Side-chain substitutions in a nanobody against a KTSC domain-containing protein

The target was a KTSC domain-containing protein from a Caulobacteraceae bacterium: MTDPKRVLENRASSSYIAEYSAPKIELADLDKLQQLRHLNLNKKIETKLQEIKKEYDELVELNDWNNFVDTFECRVECEVGQTYYLYEDISEDVRQFYPNGRKFLSIVHPDEFRIKYKYHGASKINSFGFFEKYN

The starting nanobody, numbered sequentially rather than by an antibody scheme, was: QVQLQESGGGLVQAGGSLRLSCAASGTNFFLNKWGWYRQAPGKQREWVAGISRLGRTDYADFVKGRFTISRDNAKNTVFLQMNSLKPEDTAVYYCNRRGFRGGEGLGPWGKGTQVTVSS

All structures were computed, and every binding outcome was a prediction drawn from them rather than a measurement.

The first variant changed binder serine 52 to glycine, arginine 56 to lysine and phenylalanine 100 to asparagine. Ser52 had hydrogen-bonded and Arg56 salt-bridged to target Asp70, while Phe100 lay against target Glu73, Arg75 and Arg102. The substitutions reduced predicted affinity. The replacements at most grazed the target, suggesting that too much polar and packing contact was surrendered at once.

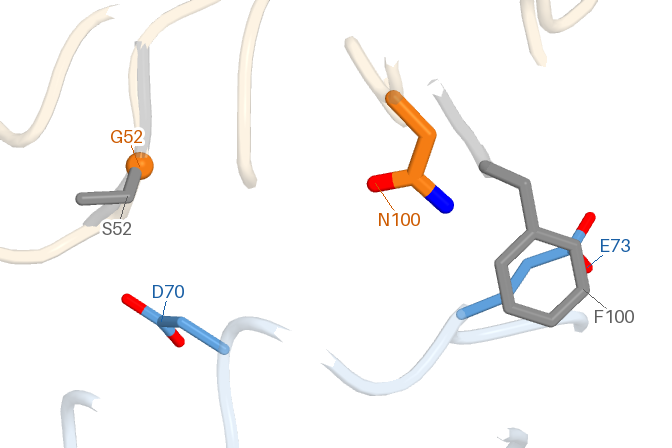
Phenylalanine 100 to asparagine and serine 52 to glycine near target Asp70 and Glu73, the old binder superposed on the new pose, with old side chains gray, new ones orange and target residues blue. Dashes in these pictures mark polar contacts in a single prediction; the text follows the consensus of the predictions, so the two can differ.

In the binder's CDR1, asparagine 32 was changed to histidine and lysine 33 to tryptophan. Asn32 had brushed target Glu77 and Cys78, and Lys33 had hydrogen-bonded to the target's Phe72 backbone. This variant was a stronger predicted hit and became the baseline. His32 settled against Glu77 and Cys78, and Trp33 against target Glu73, so the rings probably offered more surface for packing.

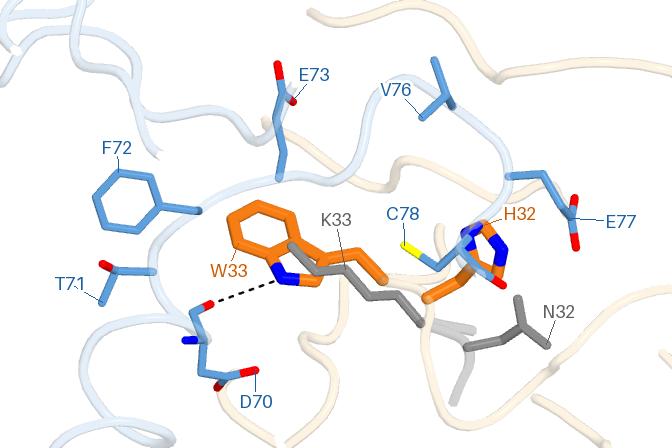
Lysine 33 to tryptophan and asparagine 32 to histidine, near target Phe72, Glu73, Glu77 and Cys78.

Next came phenylalanine 30 to arginine, leucine 31 to phenylalanine, arginine 98 to asparagine and glycine 102 to proline. On the target, Phe30 had touched Gly129; Leu31, Cys78, Glu79, Ile125 and Gly129; Arg98, Arg75; and Gly102, faintly, Tyr98. Modelled engagement likely intensified, and all four were carried forward. Arg30 made little contact, but Phe31 covered target Cys78, Val80, Ile125 and Gly129, a largely nonpolar patch plausibly suited to a phenyl ring. Asn98 hydrogen-bonded to the target's Cys74 backbone, and Pro102 rested on target Tyr98. Their contributions could not be separated.

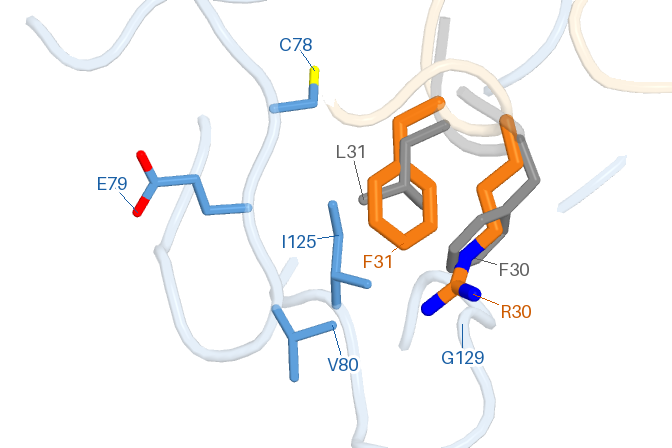
Leucine 31 to phenylalanine and phenylalanine 30 to arginine, near target Cys78, Val80, Ile125 and Gly129.

Binder arginine 30, which grazed target Val80 and Gly129, was changed to serine, and leucine 54, which contacted target Asn67 and Asp70, to isoleucine. The prediction was of a probably much worse binder. No reliable pose emerged, leaving the cost of these modest changes unexplained.

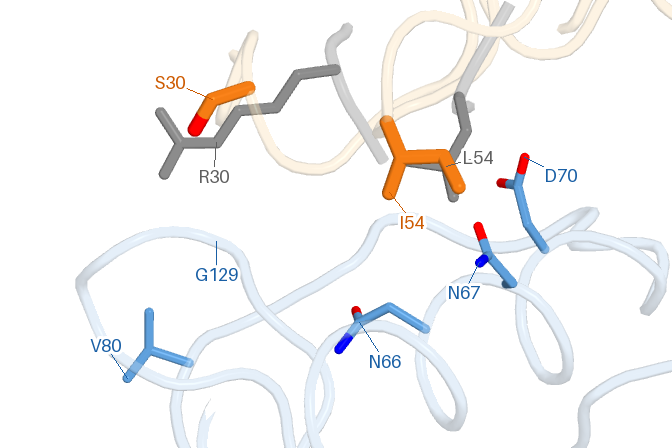
Leucine 54 to isoleucine and arginine 30 to serine, with target Asn67, Asp70, Val80 and Gly129.

The marginally engaged arginine 30 was then changed to glutamate, together with asparagine 98, which touched target Glu73 and Cys74, to glutamine. The outcome for predicted binding was a decline. Glu30 found no stable partner, and Gln98 lost the backbone hydrogen bond, perhaps because its extra methylene carried the amide out of position.

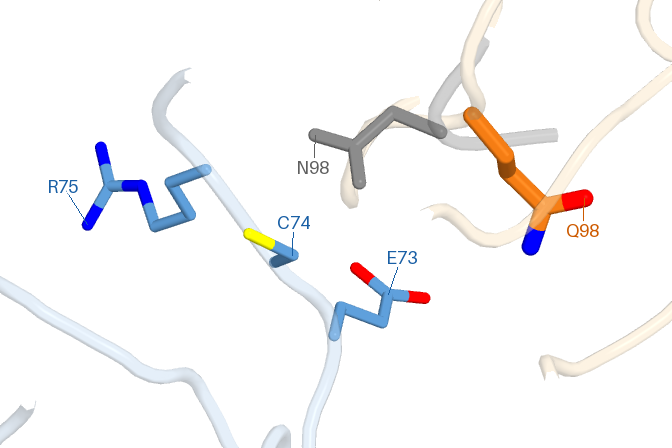
Asparagine 98 to glutamine, beside target Glu73, Cys74 and Arg75.

Another variant combined serine 52 to valine, aspartate 58 to glutamate and arginine 101 to proline. Ser52 had hydrogen-bonded to target Asp70, Asp58 had no lasting contact, and Arg101 had skimmed target Phe97 and Tyr98. As modelled, it might well bind more tightly than the baseline, which it replaced. Val52 packed against Asp70, while Glu58 and Pro101 stayed clear of the target. Binder Arg56 lost its salt bridge, but Trp33 gained a hydrogen bond to Asp70, and Pro102 engaged target Arg102. The adjacent prolines may have stiffened CDR3 in a useful shape.

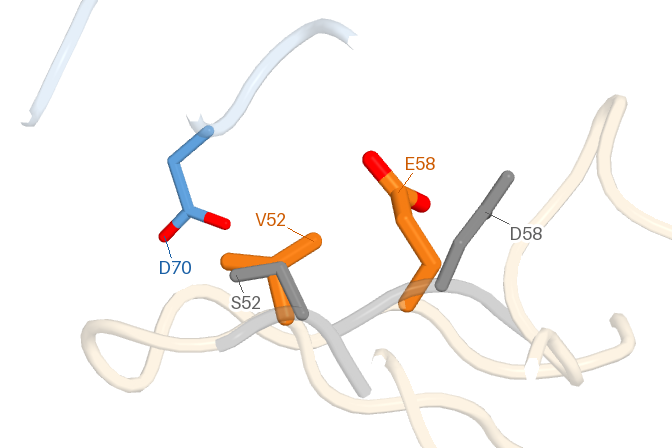
Serine 52 to valine and aspartate 58 to glutamate, with target Asp70.

Phenylalanine 31 to leucine was tried with leucine 54 to threonine, arginine 56 to lysine and proline 102 to alanine. Phe31 had covered the nonpolar patch, Leu54 and, weakly, Arg56 had met the target helix around Asp70, and Pro102 had held target Tyr98 and Arg102. The substitutions sharply reduced predicted affinity. Thr54 hydrogen-bonded to Asp70, but Leu31 no longer packed against target Val80, and Lys56 and Ala102 were disengaged. Weakening several sites together probably outweighed the new bonds.

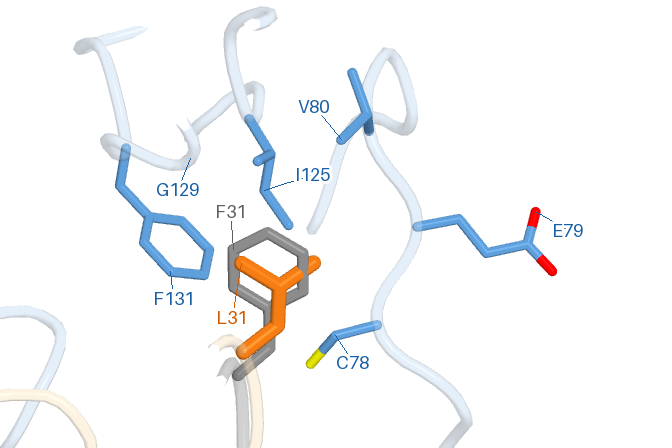
Phenylalanine 31 to leucine, near target Cys78, Glu79, Val80, Ile125 and Gly129.

Binder valine 52 was returned to serine and leucine 54 changed to glycine. Both had lain against target Asp70, with Leu54 also reaching Asn66 and Asn67. The predicted hit was comparable to the baseline, which was retained. Gly54 preserved the backbone hydrogen bond to Asp70, and binder Ser52 and Arg56 regained their polar contacts with it, apparently offsetting the lost packing.

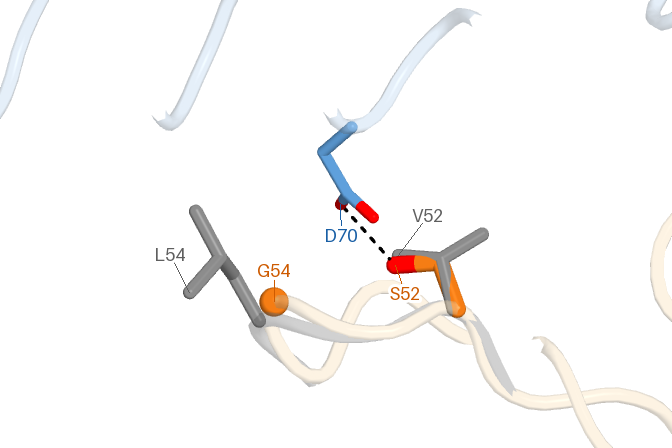
Leucine 54 to glycine and valine 52 to serine at target Asp70, the old binder superposed on the new pose.

Tryptophan 33, arginine 53 and leucine 54 were each changed to tyrosine, and leucine 106 to phenylalanine. The first three had all bonded to target Asp70, Arg53 through a salt bridge, and Leu106 had leaned on target Arg75. Modelled engagement likely faded severely. The variant could not be placed with confidence, although tyrosine's inability to replace the charge of Arg53 was one possible cause.

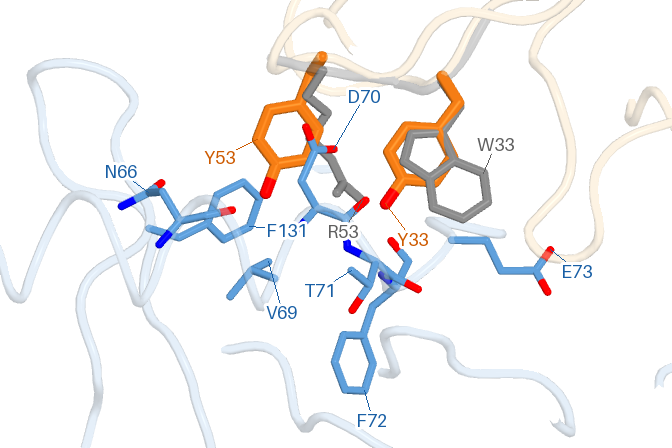
Arginine 53 and tryptophan 33 to tyrosine, superposed on the baseline pose near target Asp70, Phe72 and Phe131.

In CDR3, asparagine 98, by now hydrogen-bonded to target Glu73, was changed to isoleucine, and leucine 106, against target Arg75, to alanine. This was computed to be probably a far worse binder. Neither replacement held a contact, presumably because isoleucine's side chain could not hydrogen-bond and alanine's was too short. Binder Pro102 also released target Arg102.

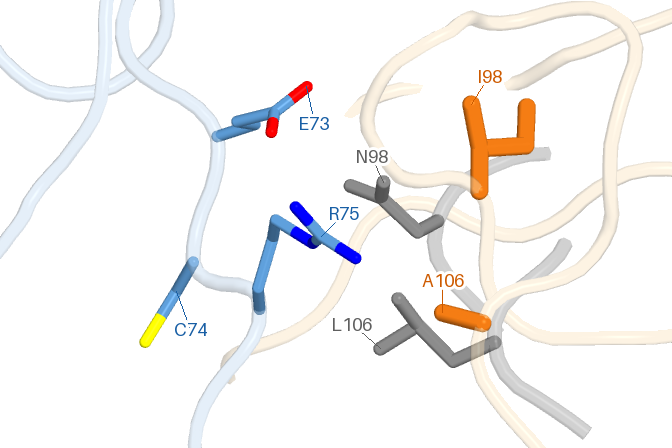
Asparagine 98 to isoleucine and leucine 106 to alanine, near target Glu73, Cys74 and Arg75.

Threonine 27 to histidine was paired with glycine 103 to phenylalanine. Thr27 had hydrogen-bonded to target Glu77, and Gly103 had brushed target Glu73 and Arg102. The result was a steep decline in predicted binding. Phe103 packed against both, but His27 lost Glu77, and binder Asn28, Trp33 and Pro102 lost hydrogen bonds involving backbone. The added bulk may have displaced the loops.

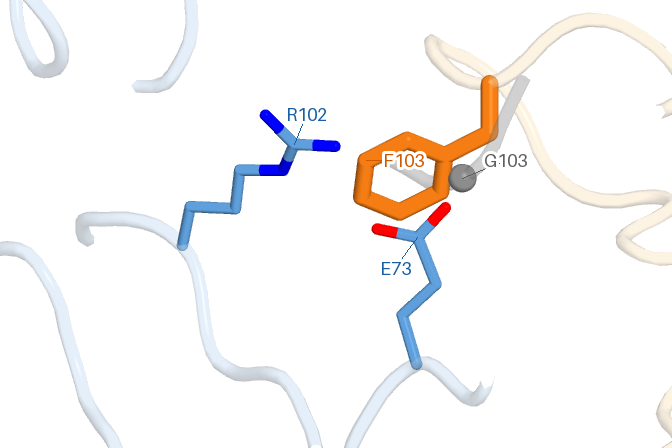
Glycine 103 to phenylalanine, beside target Glu73 and Arg102.

The next substitutions were tryptophan 33 to arginine, arginine 53 to serine, leucine 54 to arginine and glutamate 104 to glycine. The first three residues had gripped target Asp70, whereas Glu104 only skirted target Glu73, Tyr98 and Arg102. The variant might well bind far less tightly than the baseline, according to the prediction. It adopted a different pose, with Arg33 salt-bridged to target Asp111 and the other replacements unengaged, suggesting that the Asp70 contacts had helped orient the nanobody.

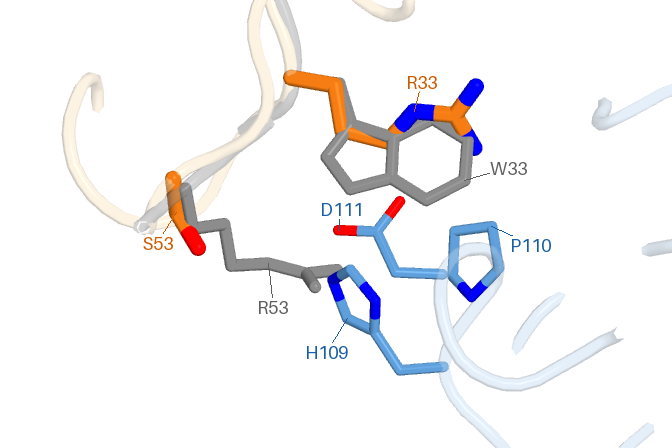
Tryptophan 33 to arginine and arginine 53 to serine with target His109, Pro110 and Asp111, the old binder superposed on the new pose.

Arginine 30 was changed to lysine, and phenylalanine 31, histidine 32 and arginine 53 each to leucine. Arg30 had bordered the patch under Phe31, while His32 and Arg53 had bonded to target Glu77 and Asp70, respectively. The substitutions greatly reduced expected affinity. No dependable pose was obtained, but leucine side chains would likely be poor partners for either carboxylate.

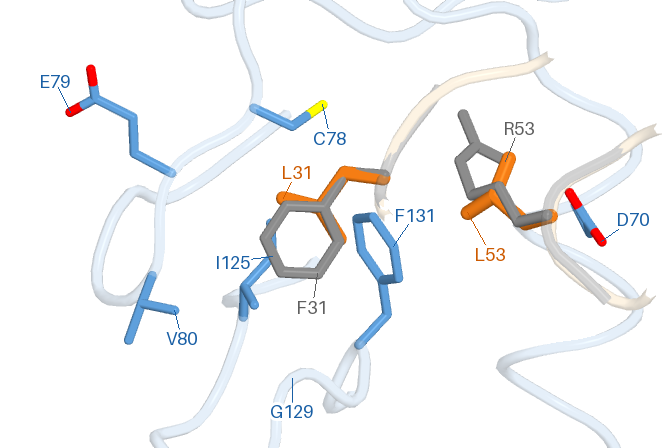
Arginine 53 and phenylalanine 31 to leucine, superposed on the baseline pose near target Asp70, Val80 and Ile125.

Binder glutamate 104, at the fringe of target Glu73, Tyr98 and Arg102, was changed to leucine, and leucine 106, on target Arg75, to tyrosine. This gave a weaker predicted hit than the baseline. Leu104 made no stable contact. Tyr106 hydrogen-bonded to Glu73 and Arg75, but binder Trp33, Asn98 and Pro102 lost hydrogen bonds, so the larger ring may have disturbed the existing network.

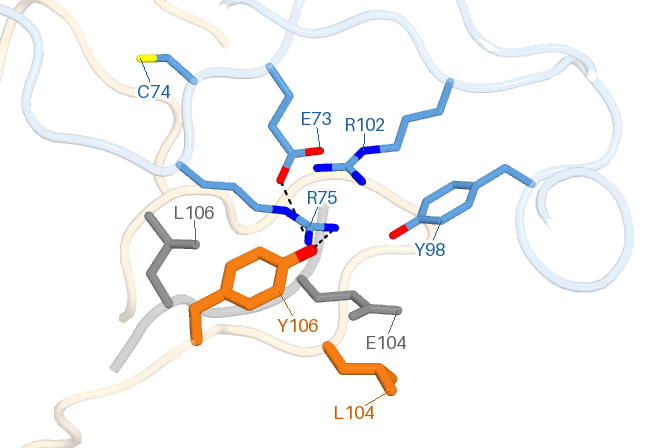
Leucine 106 to tyrosine and glutamate 104 to leucine, near target Glu73, Arg75, Tyr98 and Arg102.

Phenylalanine 31 to tryptophan was combined with leucine 54 to phenylalanine, asparagine 98 to glycine and proline 102 to tyrosine. On the target, these residues had respectively met the nonpolar patch, the Asp70 helix, Glu73, and Tyr98 with Arg102. Computed engagement likely faded markedly. Trp31 and Phe54 both reached target Phe131, but Gly98 and Tyr102 kept only glancing contacts. Extra aromatic packing apparently could not repay the losses in CDR3.

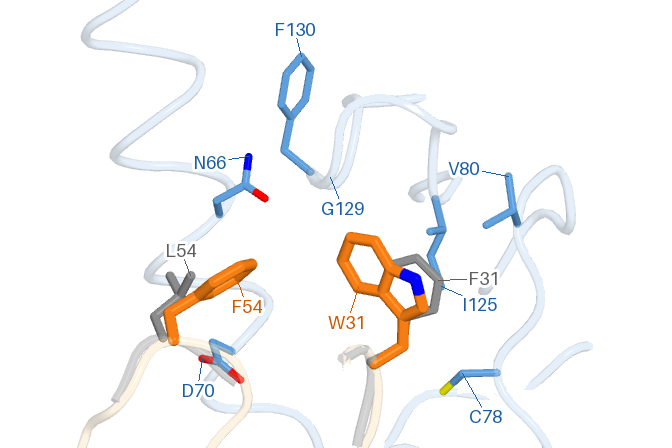
Phenylalanine 31 to tryptophan and leucine 54 to phenylalanine, near target Asn66, Asp70, Ile125 and Phe130.

A further variant changed asparagine 28 to tryptophan, phenylalanine 31 to histidine, arginine 56 to proline and glycine 103 to tyrosine. Asn28 had hydrogen-bonded to target Glu77 and Cys78, Phe31 had occupied the nonpolar patch, and the others had scarcely met the target. It was predicted to be probably a much poorer binder. Its pose was uncertain, so the lost amide and the more polar ring at position 31 remained only candidate explanations.

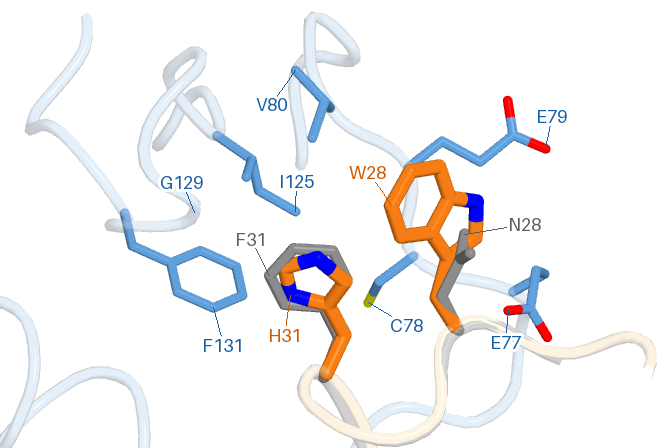
Phenylalanine 31 to histidine and asparagine 28 to tryptophan, superposed on the baseline pose near target Glu77, Cys78 and Ile125.

Leucine 54 to histidine was introduced with proline 102 to tyrosine and glycine 103 to aspartate. Leu54 had lined the target helix, Pro102 had held target Tyr98 and Arg102, and Gly103 had grazed target Glu73 and Arg102. The outcome was a large decline in predicted binding. No trustworthy pose was found, though replacing both proline and glycine could have reshaped CDR3.

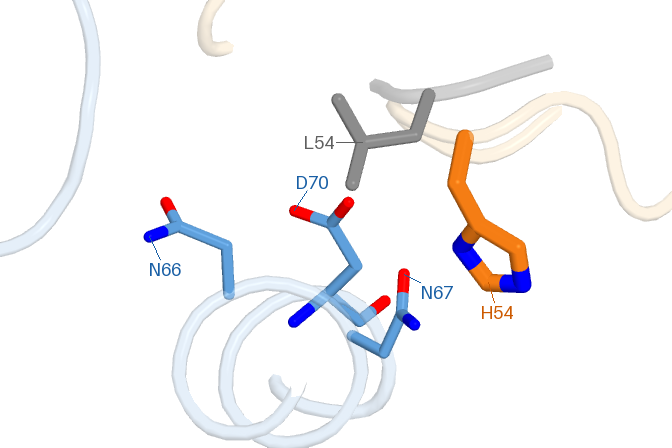
Leucine 54 to histidine, with target Asn66, Asn67 and Asp70.

Arginine 30 was changed to proline, asparagine 98 to serine and proline 102 to phenylalanine. Arg30 had edged the nonpolar patch, while Asn98 and Pro102 had hydrogen-bonded to target Glu73 and Arg102, respectively. As modelled, the variant might well bind much less tightly than the baseline. Of the replacements, only Ser98 even brushed the target, at Cys74. The pose shifted and binder Trp33 lost packing against target Thr71 and Phe72, possibly because CDR3 no longer braced it.

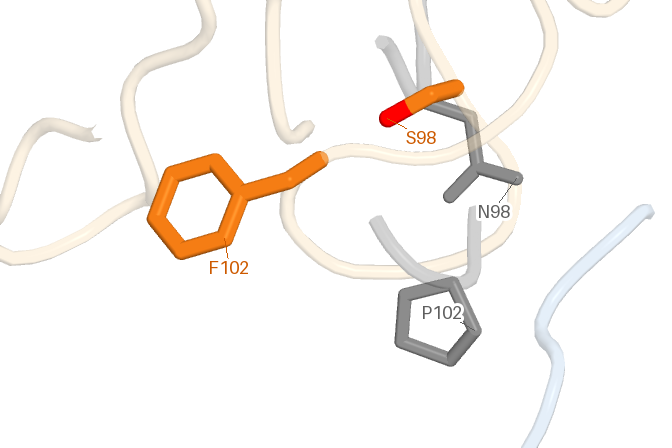
Proline 102 to phenylalanine and asparagine 98 to serine, the old binder superposed on the new pose.

The best design was the sixth variant, which also carried the substitutions of the second and third. It had a confidently modelled interface and far better predicted binding than the starting nanobody.

Its sequence was: QVQLQESGGGLVQAGGSLRLSCAASGTNFRFHWWGWYRQAPGKQREWVAGIVRLGRTEYADFVKGRFTISRDNAKNTVFLQMNSLKPEDTAVYYCNRNGFPPGEGLGPWGKGTQVTVSS

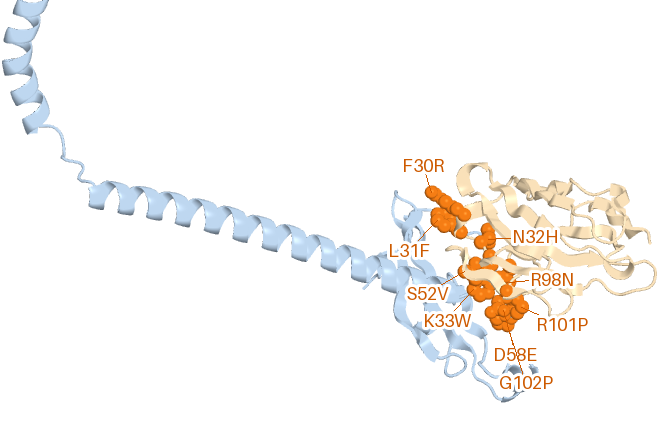
The final complex, with the target pale blue, the binder pale orange and side chains differing from the start as orange spheres.

Overall, the predictions favored a binder that supplied polar partners to the target's acidic residues: Trp33 and the positively charged Arg53 for Asp70, the short amide of Asn98 for Glu73, and Thr27, Asn28, His32 and Arg97 for Glu77. Around these they favored moderately sized nonpolar side chains, with Phe31 on the target's Val80 and Ile125 patch, Pro102 on target Tyr98 and Arg102, and Leu106 on target Arg75. Binder positions 52 and 54 accepted either valine with leucine or serine with glycine.

The predictions disfavored variants that removed Arg53 or Asn98, or placed aromatic rings at binder positions 102, 103 or 106, even where new contacts formed. Because every variant carried several substitutions, these preferences were inferences from combinations rather than isolated effects.